Designing an antibody against a DUF465 protein

The starting design was an antibody Fv modelled against a DUF465 domain-containing protein from Pannonibacter. All structures and binding effects described here were inferred by computation, and none was observed experimentally.

Target sequence: MHQKLVALRVRHAILDAKIEREARRPHTDTIRLTALKKLRLRLKEQITQVEREFFRKEPRGNGMVRA

Starting design: VH: EVQLQQSGAELVKPGASVKLSCTASGFSVRDNEIHWVKQRPEQGLEWIGRIILQYDDIRYDPKFQGKATITADTSSNSAYLQVSSLTSEDTAVYYCARDDFVTLDFDYWGQGTSVTVSS VL: DIQMTQTTSSLSASLGDRVTISCRASQDIGKALNWYQQKPDGTVKLLIYYASNLHSGVPSRFSGSGSGTDYSLTISNLEQEDVATYFCQQTRRYPLTFGGGTKLEIK

The predicted pose of the binder on its target:
């Protein structure tokens, strides 16, 4: 739960760094860059889903409000 | 179990070329980044380049462009480093390492291959 | 290119000690930094990834910290098996670059 969220955020941050270093290439083939960006989007969606589940069930010092 | 097994030590003459191999177990070289690193006795570690076979994507440090050639082969599940026009500056231990496609770590390294260039 | 500097090239300590190895990047690398252990026989293993995350199977006496340009590796309760050379590496930009290494010895 909490550890799952931390792990997902670390993976997302690592992927951000990988995308950044690939994006500094001269304009060439972007197929790999697109695949990395799609993976980053999927990780963000997973993070959002876990955040919604975590804060809906167990508010943390009222730092998050959910319906 | 993830392993990278590298080819044996090489003693070669100046001007020749050498081709080093790095065979993967427990994962496919096609689905991972394979990186090559050079270590001279007094120079520390230098990144040579990497191949991502799935995308036919090869990147080199400019210092090694034209000196090093990285290839890989799915059928043998191996990556290769060829170093050409050998000089004494090429005497080093050469490592291969895996970088998981998603992460930015070299989580598993081969044992290293010693190359000695002698006149 | 991003230069990685480990100002201490060698370090001598006693068993049970706590040691800290420093690594500095020539520009902000956003925690895209790994630590590696190279044993005297040449074997290299990943210790820490993304500045502070312990790789699987690495003893908890190893820890990493830092951000921006300044990073460190801490080994608590030093053991004989920790005799090695320690390298930092930035993975923020190509070419990937390593620090010069810090050789740890037990006195």
């Amino acid at each position: 739960m909490h550890q799952k969220l931390v792990a997902l955020r670390v993976r997302h941050a690592i992927l951000d760094a990988k995308i950044e270093r690939e994006a500094r290439r001269p304009h060439t083939d972007t197929i790999r860059l697109t695949a990395l960006k799609k993976l980053r989007l999927r990780l963000k969606e997973q993070i959002t889903q876990v955040e919604r589940e975590f804060f809906r069930k167990e508010p943390r010092g009222n730092g998050m409000v959910r319906a | 179990e993830v392993q990278l097994q590298q080819s044996g030590a090489e003693l070669v003459k100046p001007g020749a070329s050498v081709k080093l191999s790095c065979t993967a177990s427990g994962f496919s070289v096609r689905d991972n980044e394979i990186h090559w690193v050079k270590q001279r006795p007094e120079q520390g570690l230098e990144w040579i380049g990497r191949i991502i076979l799935q995308y036919d994507d090869i990147r080199y440090d400019p210092k090694f462009q034209g000196k090093a050639t990285i290839t890989a082969d799915t059928s043998s599940n191996s990556a290769y480093l060829q170093v050409s026009s050998l000089t004494s500056e090429d005497t080093a231990v050469y490592y291969c390492a895996r970088d998981d496609f998603v992460t930015l770590d070299f989580d598993y390294w081969g044992q290293g291959t010693s190359v000695t260039v002698s006149s | 290119d991003i230069q990685m500097t480990q100002t201490t090239s060698s370090l001598s300590a006693s068993l049970g000690d706590r040691v800290t190895i420093s690594c500095r990047a020539s520009q902000d690398i956003g925690k895209a930094l790994n630590w590696y252990q190279q044993k005297p026989d040449g074997t290299v293993k990943l210790l820490i990834y993304y500045a502070s995350n312990l790789h699987s199977g690495v003893p908890s006496r190893f820890s990493g910290s830092g951000s921006g340009t300044d990073y460190s590796l801490t080994i608590s309760n030093l053991e004989q098996e920790d005799v090695a050379t320690y390298f930092c590496q930035q993975t923020r930009r190509y070419p990937l670059t390593f620090g010069g290494g810090t050789k740890l010895e037990i006195k």

Residues are numbered sequentially along each chain, and antibody residues are always marked heavy or light. The Fv sat across two target helices and the loop between them. Heavy E33, D57 and D99 formed salt bridges within a basic patch made of target K18, R21, R25 and R32. Light Y49, light Y50 and heavy L104 covered a hydrophobic stretch around target I14. This design served as the first lead.

The first mutant combined heavy L104P and light L96P. The heavy leucine had packed against target I14, A17 and K18, and the light one against R21. The mutant was predicted to bind more loosely than the current lead. Neither proline kept a steady contact, and although heavy D105 picked up target K18 and R21, heavy E33 lost K18. Proline probably removed useful packing and constrained the loops.

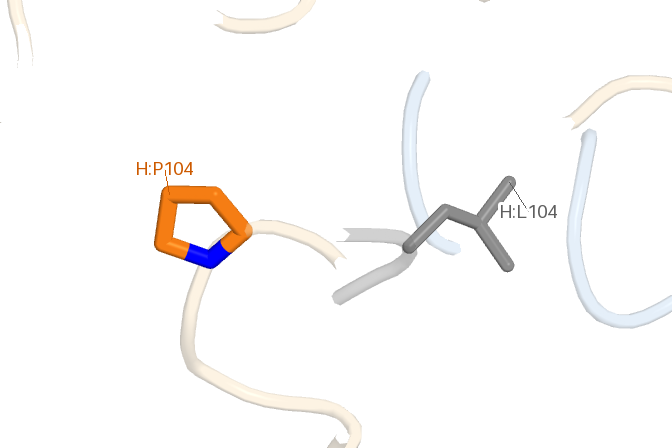
Heavy L104P, overlaid in the new pose with no target residue near enough to draw; close-ups show old side chains gray, new ones orange and target residues blue. Only one of the repeated predictions is pictured each time, with dashes for its possible hydrogen bonds; the discussion ignores those that don't recur across predictions.

Light Y49F removed the hydroxyl from a framework tyrosine lying against target I14. Predicted affinity came out about even, and the lead stood. Phenylalanine still touched I14, suggesting that the ring mattered more than the hydroxyl, though a few contacts with target K18 and R21 lapsed elsewhere.

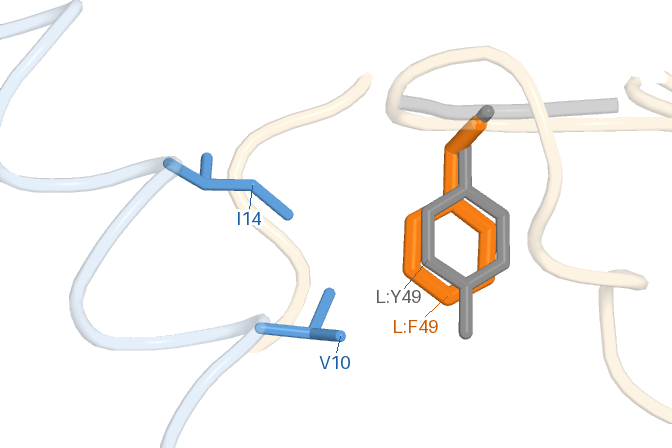
Light Y49F beside target V10 and I14.

Heavy I52Y and T103M changed an isoleucine resting on target R32 and a threonine with a backbone hydrogen bond to K18. The pair appeared to compromise predicted binding and was dropped. No reliable pose emerged, so crowding by the larger side chains is only a possible explanation.

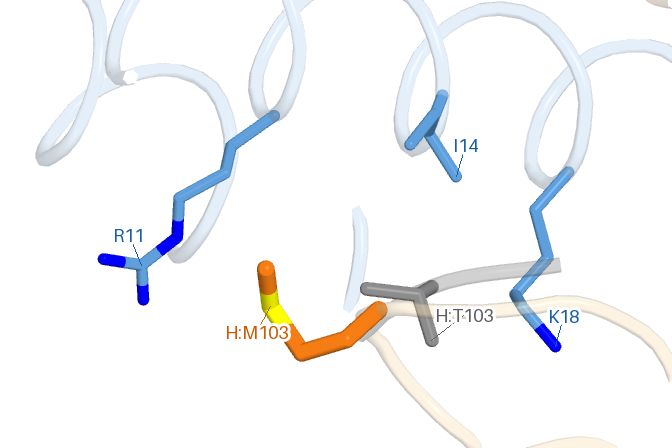
Heavy T103M near target R11, I14 and K18.

Heavy Y55E and D99Q came next. The tyrosine had packed against target I31 and R32, and the aspartate had bridged K18 and R21. Binding was expected to be far looser than in the current lead. The model could not place this mutant confidently. Losing an aromatic surface and neutralizing an acid beside two basic residues could each have been costly.

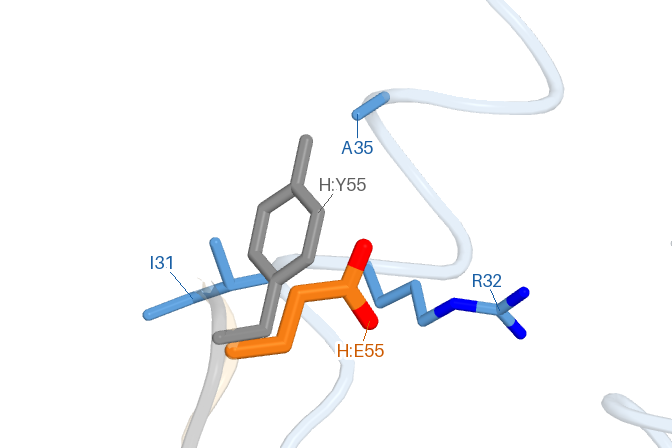
Heavy Y55E, overlaid on the earlier pose, with target I31, R32 and A35.

Light Y49G and R92K altered the ring on target I14 and an arginine that only grazed A17, E20 and R21. Predicted affinity fell far behind the current lead, and the pose was uncertain. Glycine removed the ring that phenylalanine had preserved, making it the likelier cause.

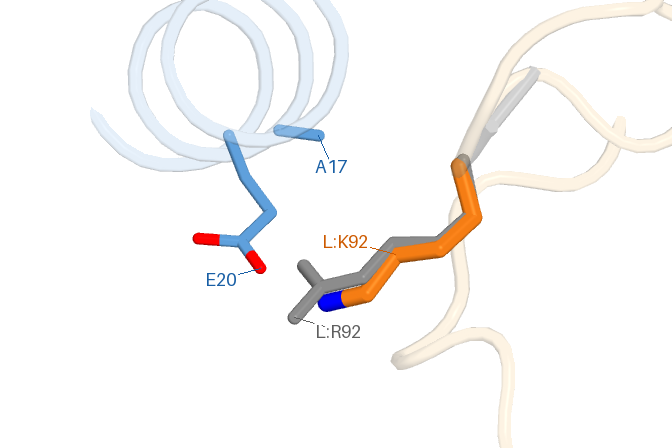
Light R92K, overlaid on the earlier pose, with target A17 and E20.

Heavy D100R reversed the charge of a CDR-H3 residue that made a backbone hydrogen bond to target K18. This single swap appeared to damage predicted binding severely, leaving no dependable pose. A backbone bond can survive a change of side chain, so the trouble more likely lay in replacing a small acid with a long cation near a basic patch.

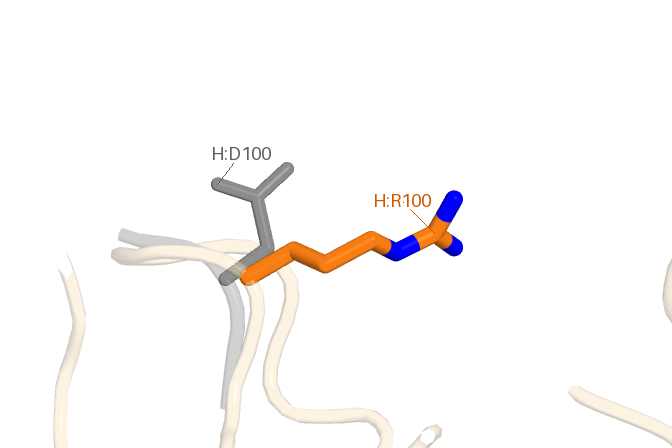
Heavy D100R, overlaid on the earlier pose, with no target residue near enough to draw.

Heavy I52F and D100Y put aromatic rings at the positions touching target R32 and K18, respectively. The mutant was predicted to bind less tightly than the current lead. The Fv shifted: heavy F52 met target L39, while heavy Y100 packed against R42 and hydrogen-bonded to Q46. The salt bridges from heavy E33 to target K18 and heavy R50 to target E22 disappeared, and the new contacts apparently did not compensate.

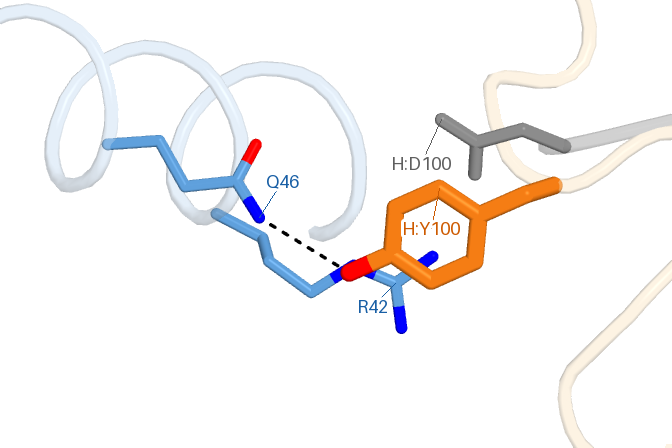
Heavy D100Y, overlaid in the new pose, with target R42 and Q46.

Light A32N and R93G changed an alanine with no steady contact and an arginine that lay against target R24 despite their like charges. Predicted affinity came out far behind, with no trustworthy pose. Glycine may have cost packing or loosened CDR-L3, but the two swaps could not be separated.

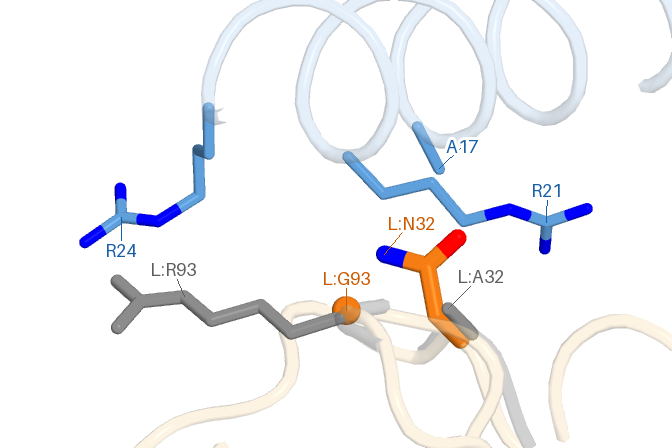
Light R93G and A32N, overlaid on the earlier pose, with target A17, R21 and R24.

Heavy R50Y was paired with light Y94P. The arginine had bridged target E22 while sitting near R25 and R32, and the tyrosine had packed against and hydrogen-bonded to R21 and E22. The pair appeared to weaken predicted binding greatly. No pose was convincing, perhaps because target E22 lost both partners at once.

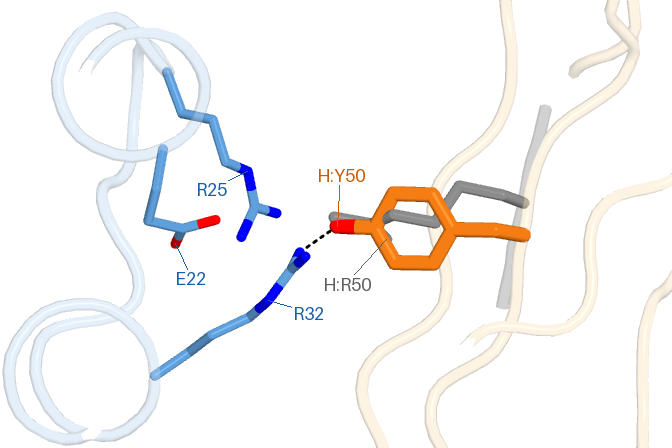
Heavy R50Y with target E22, R25 and R32.

Heavy E33G and light Y50R replaced the glutamate bridging target K18, R21 and R32 and the tyrosine covering V10, A13 and I14. Binding was expected to be much looser, and the starting design remained the lead. The placement was unresolved, but deleting a central acid and putting charge on a hydrophobic patch were both plausible liabilities.

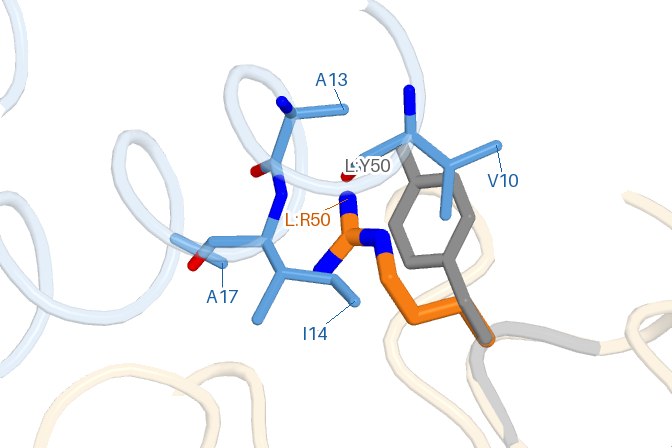
Light Y50R, overlaid on the earlier pose, with target V10, A13, I14 and A17.

Heavy R59W and T103N changed an arginine pressed against target R25 and the threonine whose backbone bonded to K18. Predicted affinity came out ahead, and both swaps entered the current lead. Tryptophan packed against target R25 and P26, while asparagine hydrogen-bonded to R11. Light Y94 also gained packing against target R25 but lost its hydrogen bond to R21. Relief of charge repulsion and the added polar bond may each have helped.

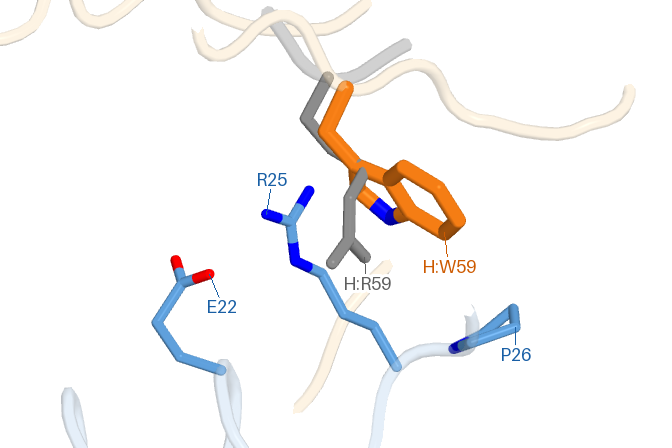
Heavy R59W with target E22, R25 and P26.

Heavy I52D placed an acid where isoleucine had rested on target R32. It appeared to boost predicted binding greatly and was carried forward. Aspartate kept the packing and added a salt bridge to R32, and heavy D57 now packed against that arginine too. A small, oppositely charged side chain seemed to suit this spot better than isoleucine or the rings tried earlier.

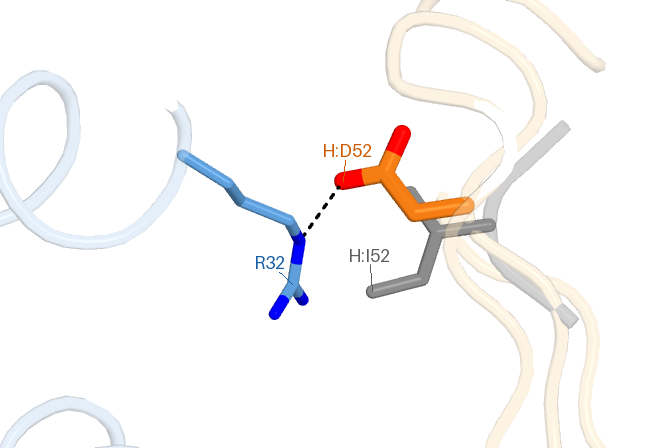
Heavy I52D beside target R32.

Light N53S and Y94M changed an asparagine touching target V10 and the tyrosine that lay against R21, E22 and R25 and hydrogen-bonded to E22. The mutant was predicted to bind far more loosely than the current lead and had no reliable pose. Methionine, like proline before it, lacked the aromatic ring and hydroxyl, though serine may have shared the blame.

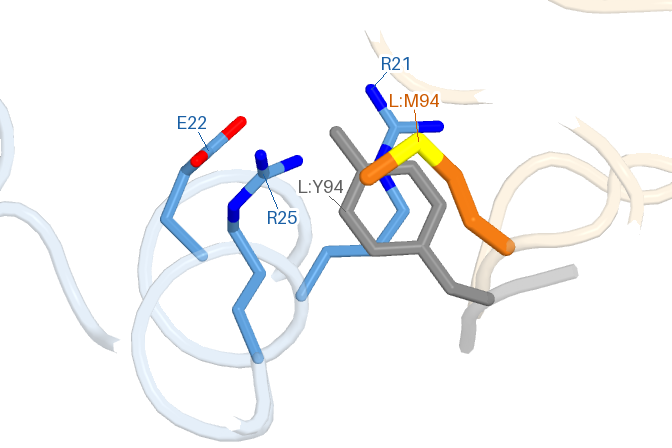
Light Y94M with target R21, E22 and R25.

Heavy R50E and D100W replaced the arginine bridging target E22 and the aspartate whose backbone bonded to K18. Predicted affinity came out far behind, with the placement uncertain. Glutamate might have suited nearby target R25 and R32, but would have faced E22 with a like charge. Tryptophan was another bulky replacement for the small acid at heavy 100.

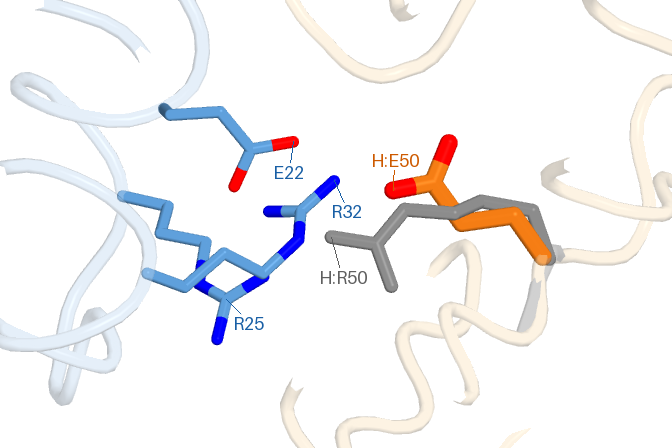
Heavy R50E, overlaid on the earlier pose, with target E22, R25 and R32.

Light R92K was then tried alone. In the current lead, this arginine packed against target A17 and bridged E20. The swap appeared neutral for predicted binding and was not adopted. Lysine lost the packing but kept the salt bridge, suggesting that either cation would serve. This also pointed toward light Y49G as the cause of the earlier loss, although the background had since changed.

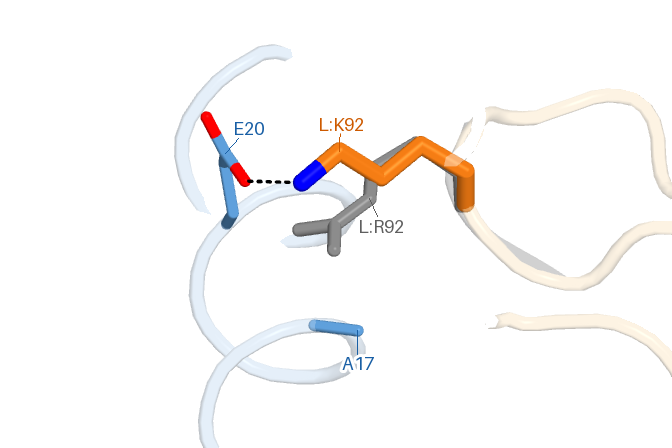
Light R92K with target A17 and E20.

Heavy D99E and light A32N lengthened the acid bridging target K18 and R21 and enlarged an alanine that just brushed A17. The mutant was predicted to bind more tightly and became the lead. Glutamate bridged only K18, and asparagine merely skimmed target A13, I14 and A17. Heavy L104 gained packing against target I14 and L15, while contacts with L36, A17 and R21 were lost elsewhere. These mixed changes did not clearly explain the gain. They accompanied a tolerated light A32N, however, which cast more suspicion on light R93G in the earlier pairing.

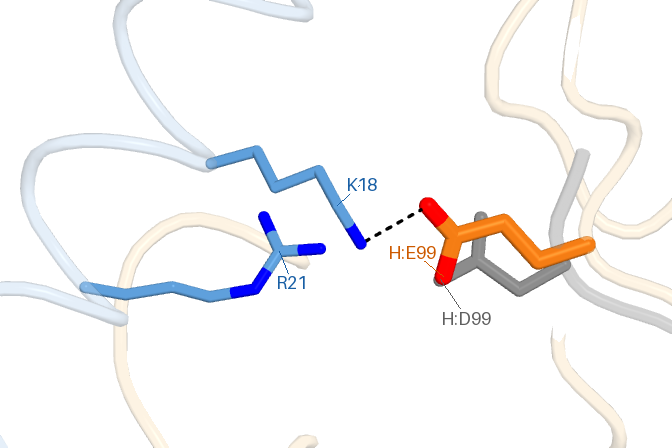
Heavy D99E with target K18 and R21.

That mutant was the best design overall, carrying heavy I52D, R59W, D99E and T103N plus light A32N. It had a confidently modelled interface and was predicted to bind far better than the start.

Final design: VH: EVQLQQSGAELVKPGASVKLSCTASGFSVRDNEIHWVKQRPEQGLEWIGRIDLQYDDIWYDPKFQGKATITADTSSNSAYLQVSSLTSEDTAVYYCAREDFVNLDFDYWGQGTSVTVSS VL: DIQMTQTTSSLSASLGDRVTISCRASQDIGKNLNWYQQKPDGTVKLLIYYASNLHSGVPSRFSGSGSGTDYSLTISNLEQEDVATYFCQQTRRYPLTFGGGTKLEIK

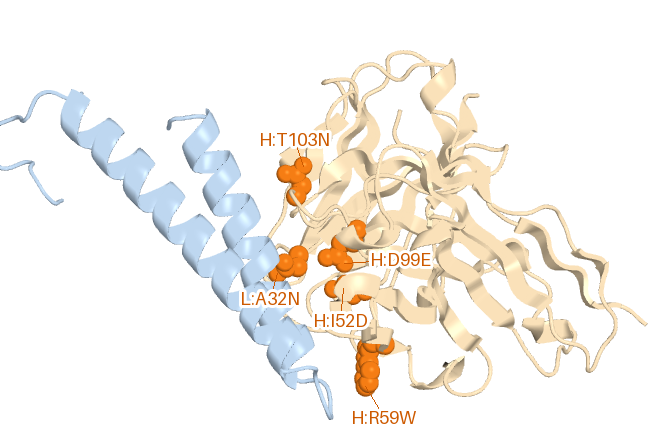
The final complex, with the target pale blue, the antibody pale orange and side chains changed from the start shown as orange spheres.

The predictions favored acids facing target K18, R25 and R32, supplied by heavy E33, D52, D57 and E99. Heavy I52D was the only gain traced to a single swap. The target's acids needed their own partners: heavy R50 and light Y94 for E22, and arginine or lysine at light 92 for E20. Around these charges, the favored designs had aromatic rings at light 49 and 50 and leucine at heavy 104 over target V10 to L15, heavy Y55 on target I31 and R32, and heavy W59 on target R25 and P26.

The predictions disfavored arginine or large rings in place of heavy D100, rings at heavy 52, and glycine or proline in place of contacting side chains. Replacing light R93 or heavy R50 also looked risky, despite the like charges near them. Apart from heavy D100R, these warnings came from paired swaps and are less certain for any single position.